# Side-chain preferences of a minibinder designed against Cmr5

The target is the bacterial CRISPR-associated protein Cmr5, or possibly one domain of it. Its binding site is a largely helical surface on which nonpolar side chains lie among serines and lysines.

Target sequence: MKKRIENYIEKAIKLIEEDLSNKKIESLSSAFNGYISSFGAALIQSDLKIAVALFENKKSSKKADSTYLMNLILRLIDENAEEDMLLKYIINSDENEKALKNKIKDAAIAVKLAIRTFDLKDE

Starting sequence of the 89-residue minibinder: SRRRREREEAEAAAAKAAILNEGRTPPEKQAILEEELEAVELMSRLMREAGKADIVESEEFRRFVRRLRAGEDLSLEDFFLEALRKRAQ

Structure prediction before any mutation:
Amino acid sequence: MKKRIENYIEKAIKLIEEDLSNKKIESLSSAFNGYISSFGAALIQSDLKIAVALFENKKSSKKADSTYLMNLILRLIDENAEEDMLLKYIINSDENEKALKNKIKDAAIAVKLAIRTFDLKDE
Amino acid sequence: SRRRREREEAEAAAAKAAILNEGRTPPEKQAILEEELEAVELMSRLMREAGKADIVESEEFRRFVRRLRAGEDLSLEDFFLEALRKRAQ
């Protein structure tokens, strides 16, 4: 397994534990499994900004807030980011878009694996 | 049959979504719609920048937006992911 992904898994688990403890989230929805897999597919099929924009759509009628997943990815790739939205971070970044996309892909894989270590709430 | 099961599942999802919208005031419903329309505008810009203007200039997309403005509880993700999938084939 790629070393960056391994480091991201460890960090993602800690961030999720903190987010649950601090009530940033009340639970991890089982819908997050589908959302993160669909995000990975969107990254393969389309541009980085399009894939992120699809999953940073905050809508109160959703089963679960996929924006949380995008924020988690942001915190993995840059813990010092001033932005709270991944799309805005991408727009503001001077980093090569391909390199940034590869980091985001690795972070998405790590999130997918990390959420498997938690109890998921059926929606 | 599978077709009946799929239709029953879609009807159940729609009913659950309608329950989630129940009890909202007109200003809350308007604010939710405005957020969705902002997301539609952003997605339209990104699709055009990426050479995918055909998706957001289609009759299917215009119909989707009209239904959204009419207050239907629609998924932007489902629409655009399906559109991108079809285009890739």
């Amino acid at each position: 397994m790629k070393k960056r992904i391994e480091n991201y898994i460890e960090k993602a688990i800690k961030l999720i534990e903190e987010d649950l403890s601090n009530k940033k989230i009340e639970s991890l929805s089982s819908a997050f499994n589908g959302y993160i897999s669909s995000f990975g597919a969107a990254l393969i099929q389309s541009d980085l900004k399009i894939a992120v924009a699809l999953f940073e759509n905050k809508k109160s009628s959703k089963k679960a807030d996929s924006t949380y997943l995008m924020n988690l990815i942001l915190r993995l790739i840059d813990e010092n980011a001033e932005e709270d939205m991944l799309l805005k971070y991408i727009i503001n970044s001077d980093e090569n878009e391909k390199a940034l996309k590869n980091k985001i892909k690795d972070a998405a894989i790590a999130v997918k694996l990390a959420i498997r270590t938690f109890d998921l709430k059926d929606e | 049959s599978r077709r009946r099961r799929e239709r029953e599942e879609a009807e159940a999802a729609a009913a659950k979504a309608a329950i989630l919208n129940e009890g909202r005031t007109p200003p809350e419903k308007q604010a939710i719609l405005e957020e969705e329309l902002e997301a539609v505008e952003l997605m339209s810009r990104l699709m055009r920048e990426a050479g995918k203007a055909d998706i957001v200039e289609s009759e299917e997309f215009r119909r989707f937006v009209r239904r959204l403005r009419a207050g239907e509880d629609l998924s932007l993700e489902d629409f655009f992911l399906e559109a991108l999938r079809k285009r890739a084939q």

The binder initially rests its second helix against target K49, I50, A53, L54 and L87, and its fifth against target S46 and L54, while its acidic residues pair with target K59 and K62. All structures and outcomes described here are computed, and none is measured. Every mutation is in the binder, and each variant is built from and compared with the best design so far, called the reference.

## 1. L46->I/L74->V

Binder L46 lies against target K49 and I50, while binder L74 makes a backbone hydrogen bond to target K59. Judged against the reference, the pair is predicted to diminish binding. No reliable pose emerges. Both new side chains branch close to the backbone and may fit less easily, but their effects cannot be separated.

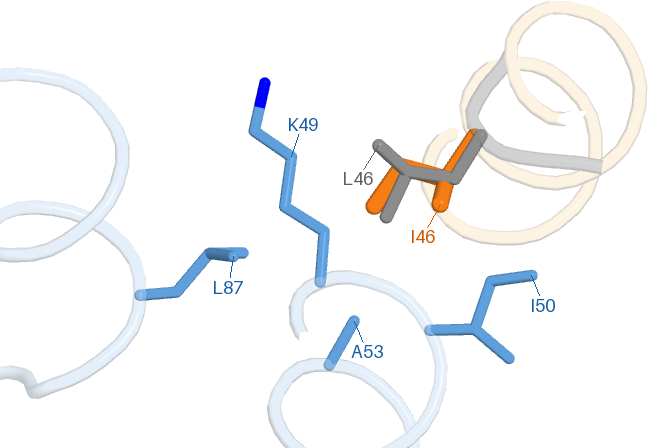
L46->I near target K49, I50, A53 and L87, with the old side chain in gray, the new one in orange and target residues in blue. Here and below, any dashes link polar atoms that lie close in one sampled model; some don't hold up in repeat predictions, and the text doesn't count them.

## 2. L46->G/L74->R

The same leucines change, the first again beside target K49 and I50 and the second bonded to target K59. When these mutations are modeled, the complex is destabilized, and its geometry is uncertain. Glycine removes the packing side chain and tends to loosen helices, while arginine may be unwelcome near the target's lysines.

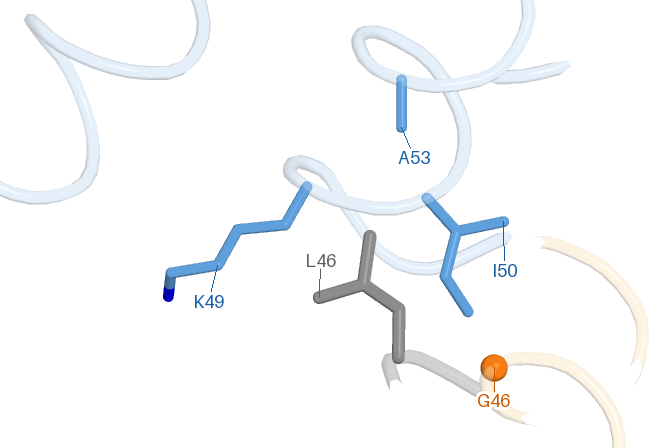
L46->G beside target K49, I50 and A53.

## 3. M43->F/L74->A

Binder M43 covers target A53 and L54, and binder L74 bonds through the backbone to target K59. The prediction for this pair is unfavorable. The binder cannot be placed with confidence, perhaps because a rigid ring fits poorly where flexible methionine lay, although the alanine may also contribute.

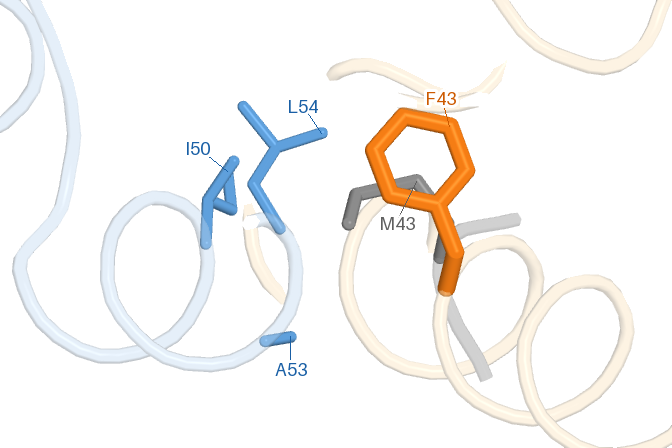
M43->F with target I50, A53 and L54.

## 4. E77->M

Binder E77, on the fifth helix, forms a salt bridge with target K62. With this mutation, predicted binding improves relative to the reference, and the change is carried forward.

The methionine settles against target Y35, F55, S60 and S61. Elsewhere, binder A50, K52 and L81 gain contacts with target D47, S46 and F55, respectively. Burying a flexible nonpolar chain against aromatic rings probably returns more than the salt bridge did, since charged groups at a surface are already well satisfied by water.

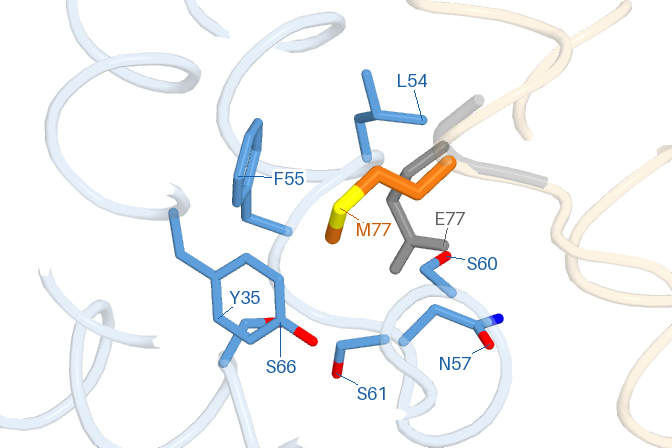
E77->M among target Y35, L54, F55, N57, S60, S61 and S66.

## 5. K29->R/K52->I

Binder K29 has no persistent target contact, whereas K52, in a binder loop, touches target S46. The calculations indicate a large improvement, and this variant becomes the reference.

Binder I52 now meets target I50, and binder A88 gains contact with target Q45. The arginine stays out of the interface. Extending the nonpolar cover over target I50 is the likelier explanation, although neither mutation is tested alone.

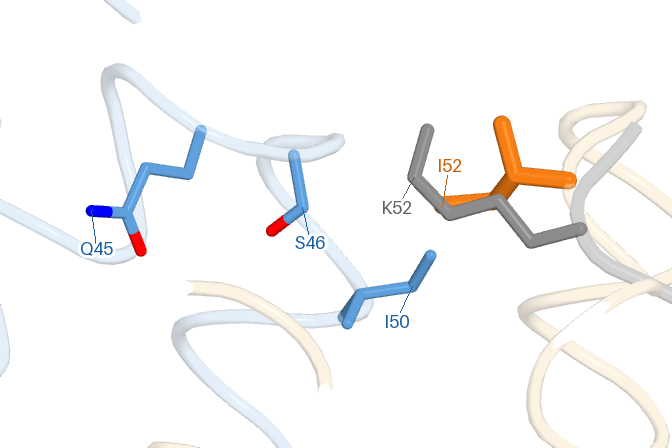
K52->I beside target Q45, S46 and I50.

## 6. L74->V/M77->L

In this reference, binder L74 makes its backbone hydrogen bond to target K62, and binder M77 contacts target Y35, F55, S60 and S61. Judged against it, the pair confers essentially no change in predicted binding and is not retained.

The valine only grazes target K62. The leucine keeps methionine's partners, adds target L54 and forms a backbone-to-backbone hydrogen bond with target S60. Leucine thus appears workable in this setting, though a gain and a loss could be cancelling.

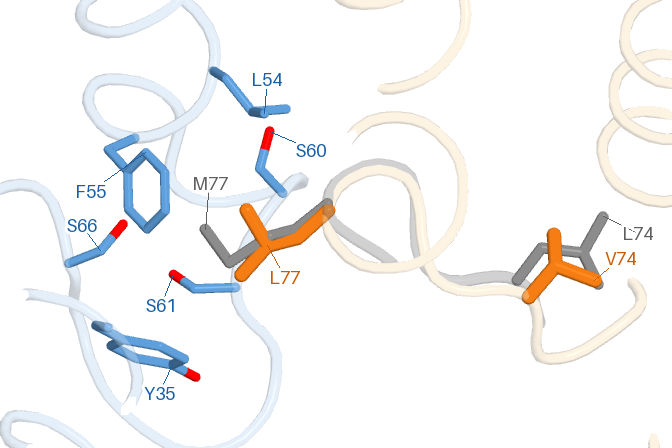
M77->L/L74->V with target Y35, L54, F55, S60, S61 and S66.

## 7. K16->R

Binder K16 sits on the first helix without a lasting target contact. When arginine is modeled there, the stability of the complex is about the same, and the reference stands. The arginine also finds no partner, as might be expected of a charge-preserving change outside the interface. Binder L74 loses its bond to target K62 and binder L76 its packing against target S60, at no evident cost.

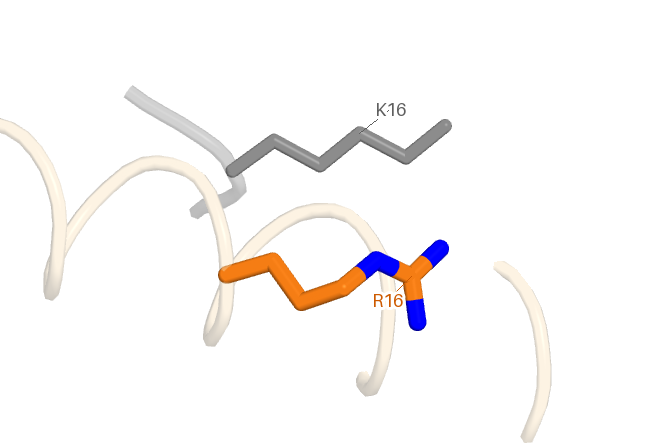
K16->R, with the old binder laid onto the new pose and no target residue close enough to draw.

## 8. D73->Y/A88->L

Binder D73 forms a salt bridge from its loop to target K62, and binder A88 touches target Q45. The predicted effect is strongly unfavorable, leaving no dependable pose. Loss of the charge pair, crowding at the end of the fifth helix, or both could be responsible.

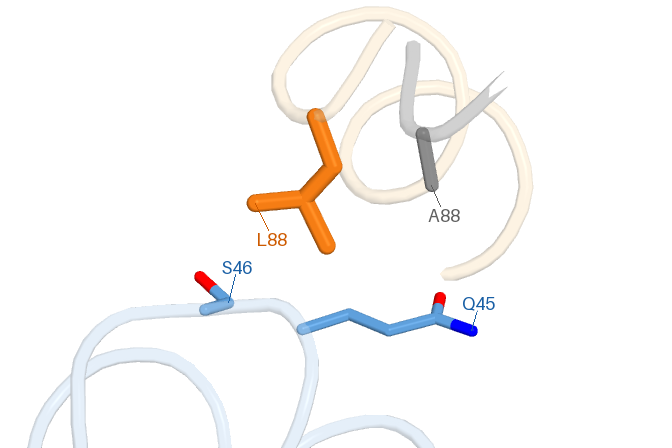
A88->L near target Q45 and S46.

## 9. L42->A/M43->F

On the binder's second helix, L42 touches target A53, and M43 spans target A53 and L54. Computed binding is greatly weakened relative to the reference, and the pose is unresolved. Phenylalanine at binder position 43 again accompanies a loss, and shortening its neighbor may remove further nonpolar support.

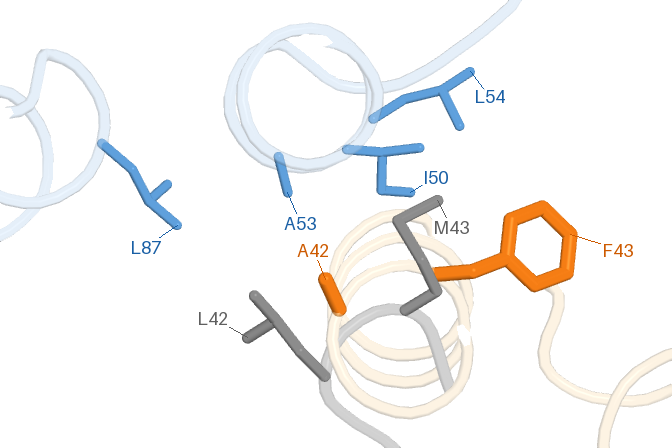
M43->F/L42->A laid onto the earlier design's pose, with target I50, A53, L54 and L87.

## 10. S44->T/F80->I

Binder S44 makes no regular target contact, while binder F80 rests on target L54. The model points to an improvement, and both mutations enter the reference.

The isoleucine still meets target L54, and the threonine has no target partner. Binder M43, I52 and M77 gain contacts with target I50, S46 and L54, respectively. Binder A50 and L76 stop packing against target D47 and S60, and binder L74 loses its bond to target K62. A smaller residue at position 80 may let the surrounding side chains settle closer, but a contribution from threonine cannot be excluded.

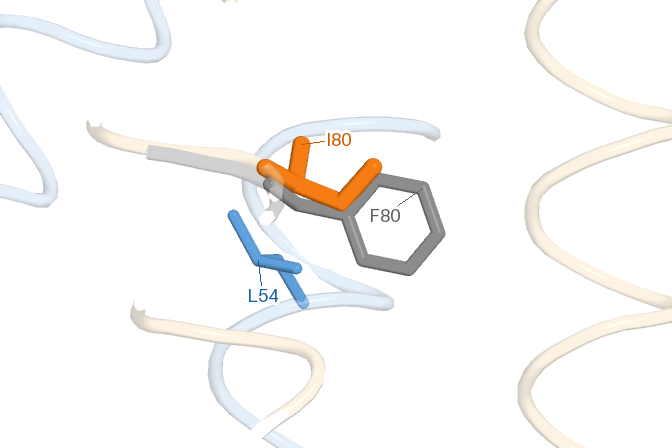
F80->I beside target L54.

## 11. R67->D/M77->V

Binder R67, on the fourth helix, has no stable target contact, whereas binder M77 touches target Y35, L54, F55, S60 and S61. Against the reference, this pair is expected to diminish binding sharply. No trustworthy pose results. Valine is probably too short to replace methionine, and the charge reversal could also disturb the binder itself.

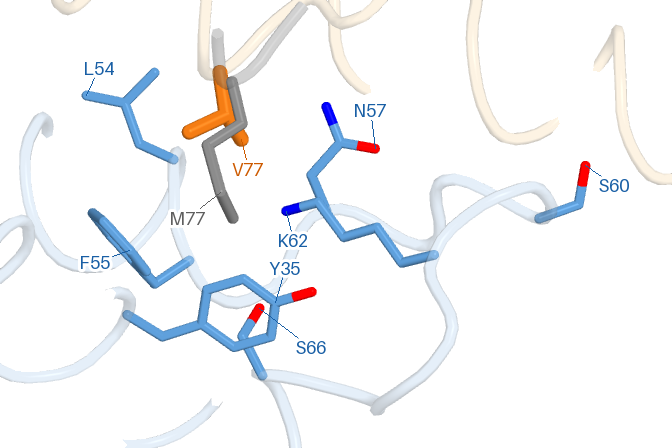
M77->V among target Y35, L54, F55, N57, S60, K62 and S66.

## 12. G23->F/L81->D

Binder G23 is a loop residue outside the interface, and binder L81 lies against target S38, L54 and F55. With both mutations, the modeled complex is severely destabilized and has no well-defined arrangement. Placing a carboxylate against nonpolar residues is likely to be costly, though replacing a loop glycine could also strain the fold.

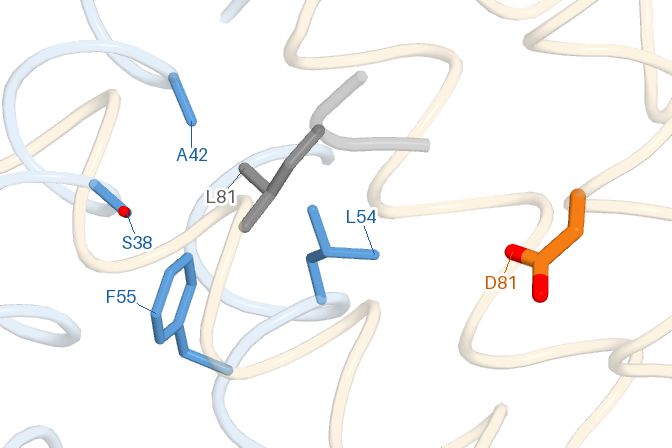
L81->D laid onto the earlier design's pose, with target S38, A42, L54 and F55.

## 13. M77->H/R85->L

Binder M77 occupies the patch formed by target Y35, L54, F55, S60 and S61, while binder R85 only brushes target Q45. The prediction is markedly unfavorable.

The histidine touches target L54, F55 and K62 but misses Y35 and both serines, and the leucine scarcely reaches target A41. Binder L81 and L84 lose contact with target F55 and Q45, although binder D73 gains a salt bridge to target K59. Either the more polar ring or the loss of arginine may unseat the fifth helix.

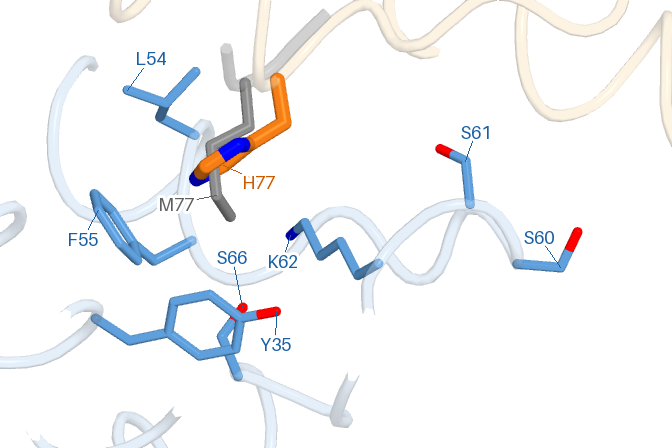
M77->H with target Y35, L54, F55, S60, S61, K62 and S66.

## 14. I52->Y/M77->L

Binder I52 contacts target S46 and I50, and binder M77 fills the patch around target Y35 and F55. Predicted binding is much weaker than for the reference.

The tyrosine keeps isoleucine's partners and hydrogen-bonds to the backbone of target Q45. The leucine, however, reaches only target L54, F55 and S60, while binder M43 and L84 lose target I50 and Q45. Since leucine was tolerated in variant 6, the bulky tyrosine may be displacing the binder, but the background has also changed since then.

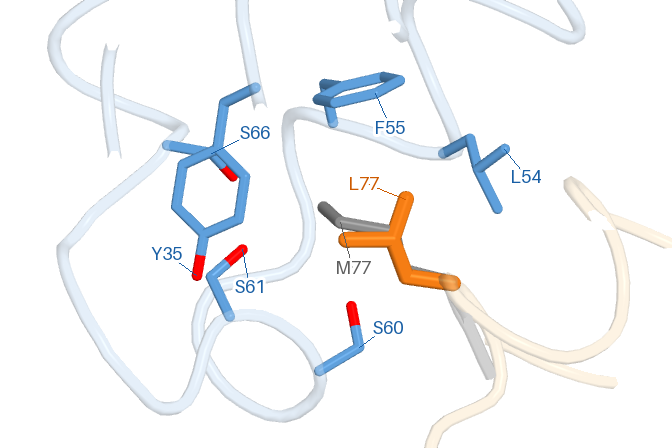
M77->L among target Y35, L54, F55, S60, S61 and S66.

## 15. L46->V/L76->V

Binder L46 rests on target K49 and I50, and binder L76 makes a backbone hydrogen bond to target S60. The calculations indicate a severe impairment, with no credible pose. Valine is shorter than leucine and less suited to helices, so it could compromise either position.

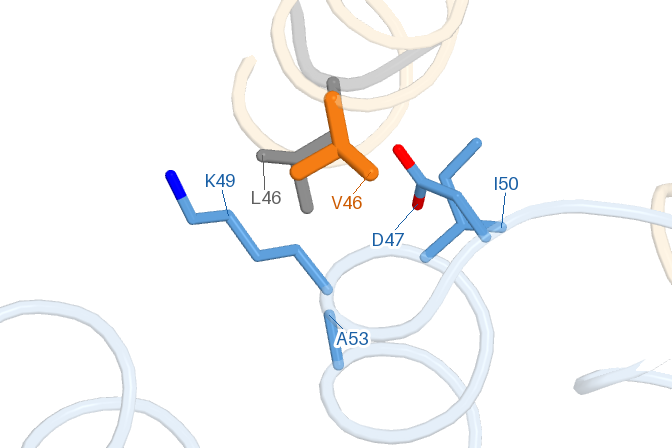
L46->V laid onto the earlier design's pose, with target D47, K49, I50 and A53.

## 16. I32->L/L76->V

Binder I32 makes marginal contact with target K59, while binder L76 has its backbone bond to target S60. Compared with the reference, the pair confers greatly diminished binding in the model.

The new leucine remains marginal, and the valine has no sustained target contact. Binder L81 loses target S38, while binder D73 gains a salt bridge to target K59. Because L76->V recurs from variant 15, it is the stronger suspect, perhaps acting by shifting the backbone away from target S60.

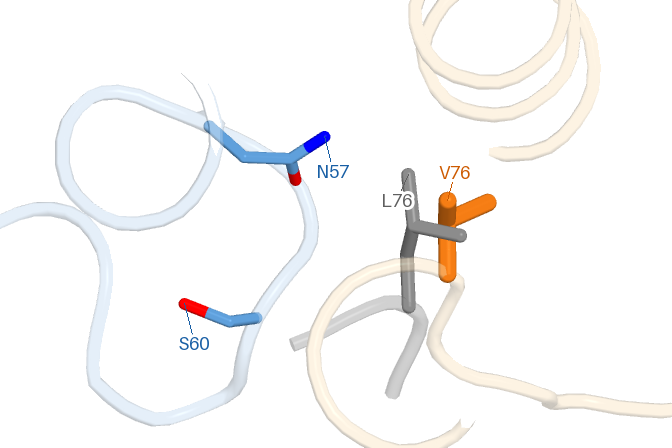
L76->V near target N57 and S60.

## 17. A39->M/L46->F

Binder A39 hardly reaches target N57, and binder L46 contacts target K49 and I50. When the larger residues are modeled, the complex is destabilized.

The methionine nevertheless lies against target N57, the phenylalanine adds target A53 and L87 to leucine's partners, and binder E49 forms a salt bridge with target K49. These added contacts do not explain the loss.

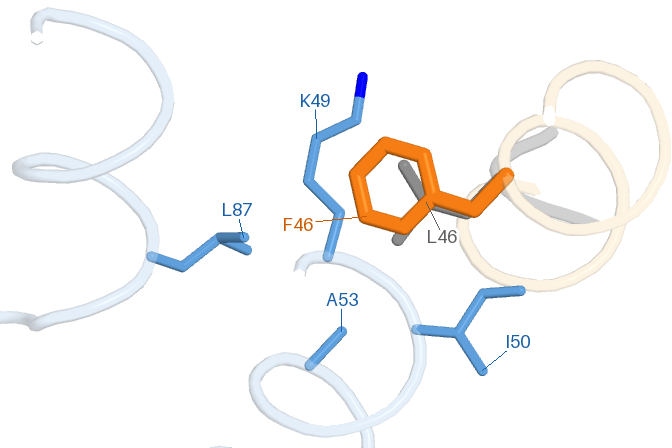
L46->F with target K49, I50, A53 and L87.

## 18. R85->I

Binder R85, on the fifth helix, makes only glancing contact with target Q45. Its replacement is predicted to be highly unfavorable, and no reliable pose remains. So slight a contact cannot readily account for this. Arginine may instead support the helix or keep its edge polar, which would also fit the loss in variant 13.

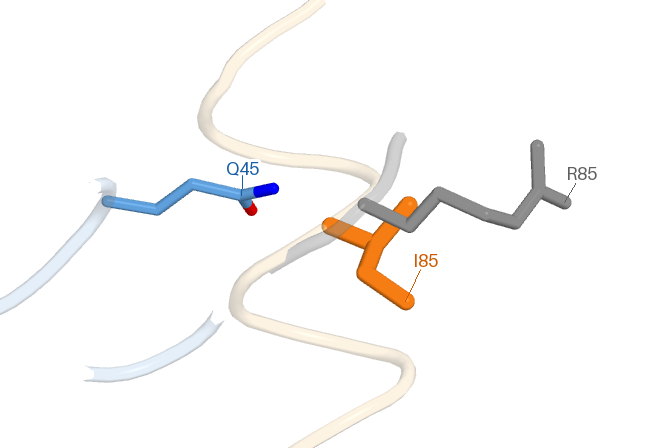
R85->I beside target Q45.

## 19. L46->Y/L76->N

Binder L46 lies on target K49 and I50, and binder L76 bonds through the backbone to target S60. Modeled binding is far weaker than for the reference, and the binder's placement is uncertain. Tyrosine may be too bulky at position 46, and asparagine may support the fifth helix poorly.

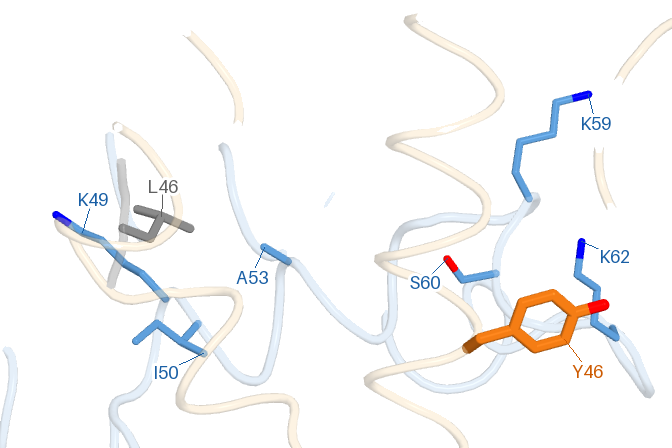
L46->Y laid onto the earlier design's pose, with target K49, I50, A53, K59, S60 and K62.

## The resulting design and what the predictions favor

The best design is variant 10, which carries K29->R/S44->T/K52->I/E77->M/F80->I. It is predicted to bind far better than the starting design, and its interface is modeled with confidence.

Final sequence: SRRRREREEAEAAAAKAAILNEGRTPPERQAILEEELEAVELMTRLMREAGIADIVESEEFRRFVRRLRAGEDLSLMDFILEALRKRAQ

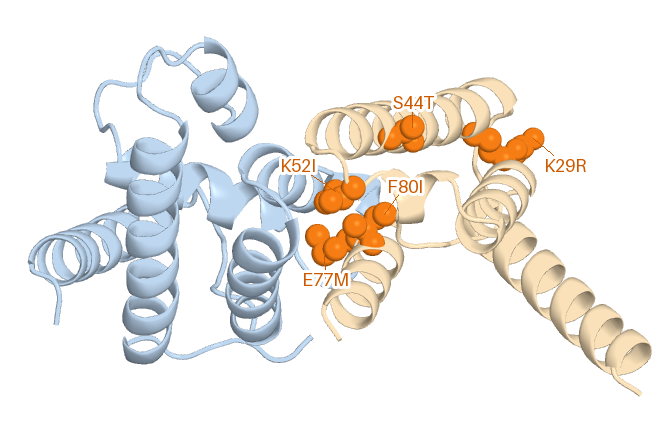
The whole final complex, with the target in pale blue, the binder in pale orange and side chains that differ from the start as orange spheres.

The predictions favor a nonpolar, nonaromatic binder face over target I50, A53, L54 and F55. Binder M43, L46, M47 and I52 gather around target I50, and binder M77, I80 and L81 around target L54, with L84 and A88 extending the binder's reach to target Q45. The clearest evidence concerns binder position 77, where methionine is preferred to glutamate and reaches target Y35 and F55. Isoleucine at binder positions 52 and 80 is also favored, although each arrives with a second mutation.

Polar contacts border this face. Binder E35 and D73 pair with target K59 and K62, respectively, and binder S75 and L76 hydrogen-bond to target S60. The predictions support keeping acidic residues near these lysines, and retaining binder L46, L76 and R85, the last despite its minimal contact.

Among the binder changes to avoid, only R85->I is isolated. Paired mutations also argue against aromatic rings at positions 43, 46, 52 and 73, shorter side chains at 46 and 76, valine or histidine at 77, and aspartate at 81. In these models, the fit of a side chain appears to matter more than its size or the extra contacts it brings.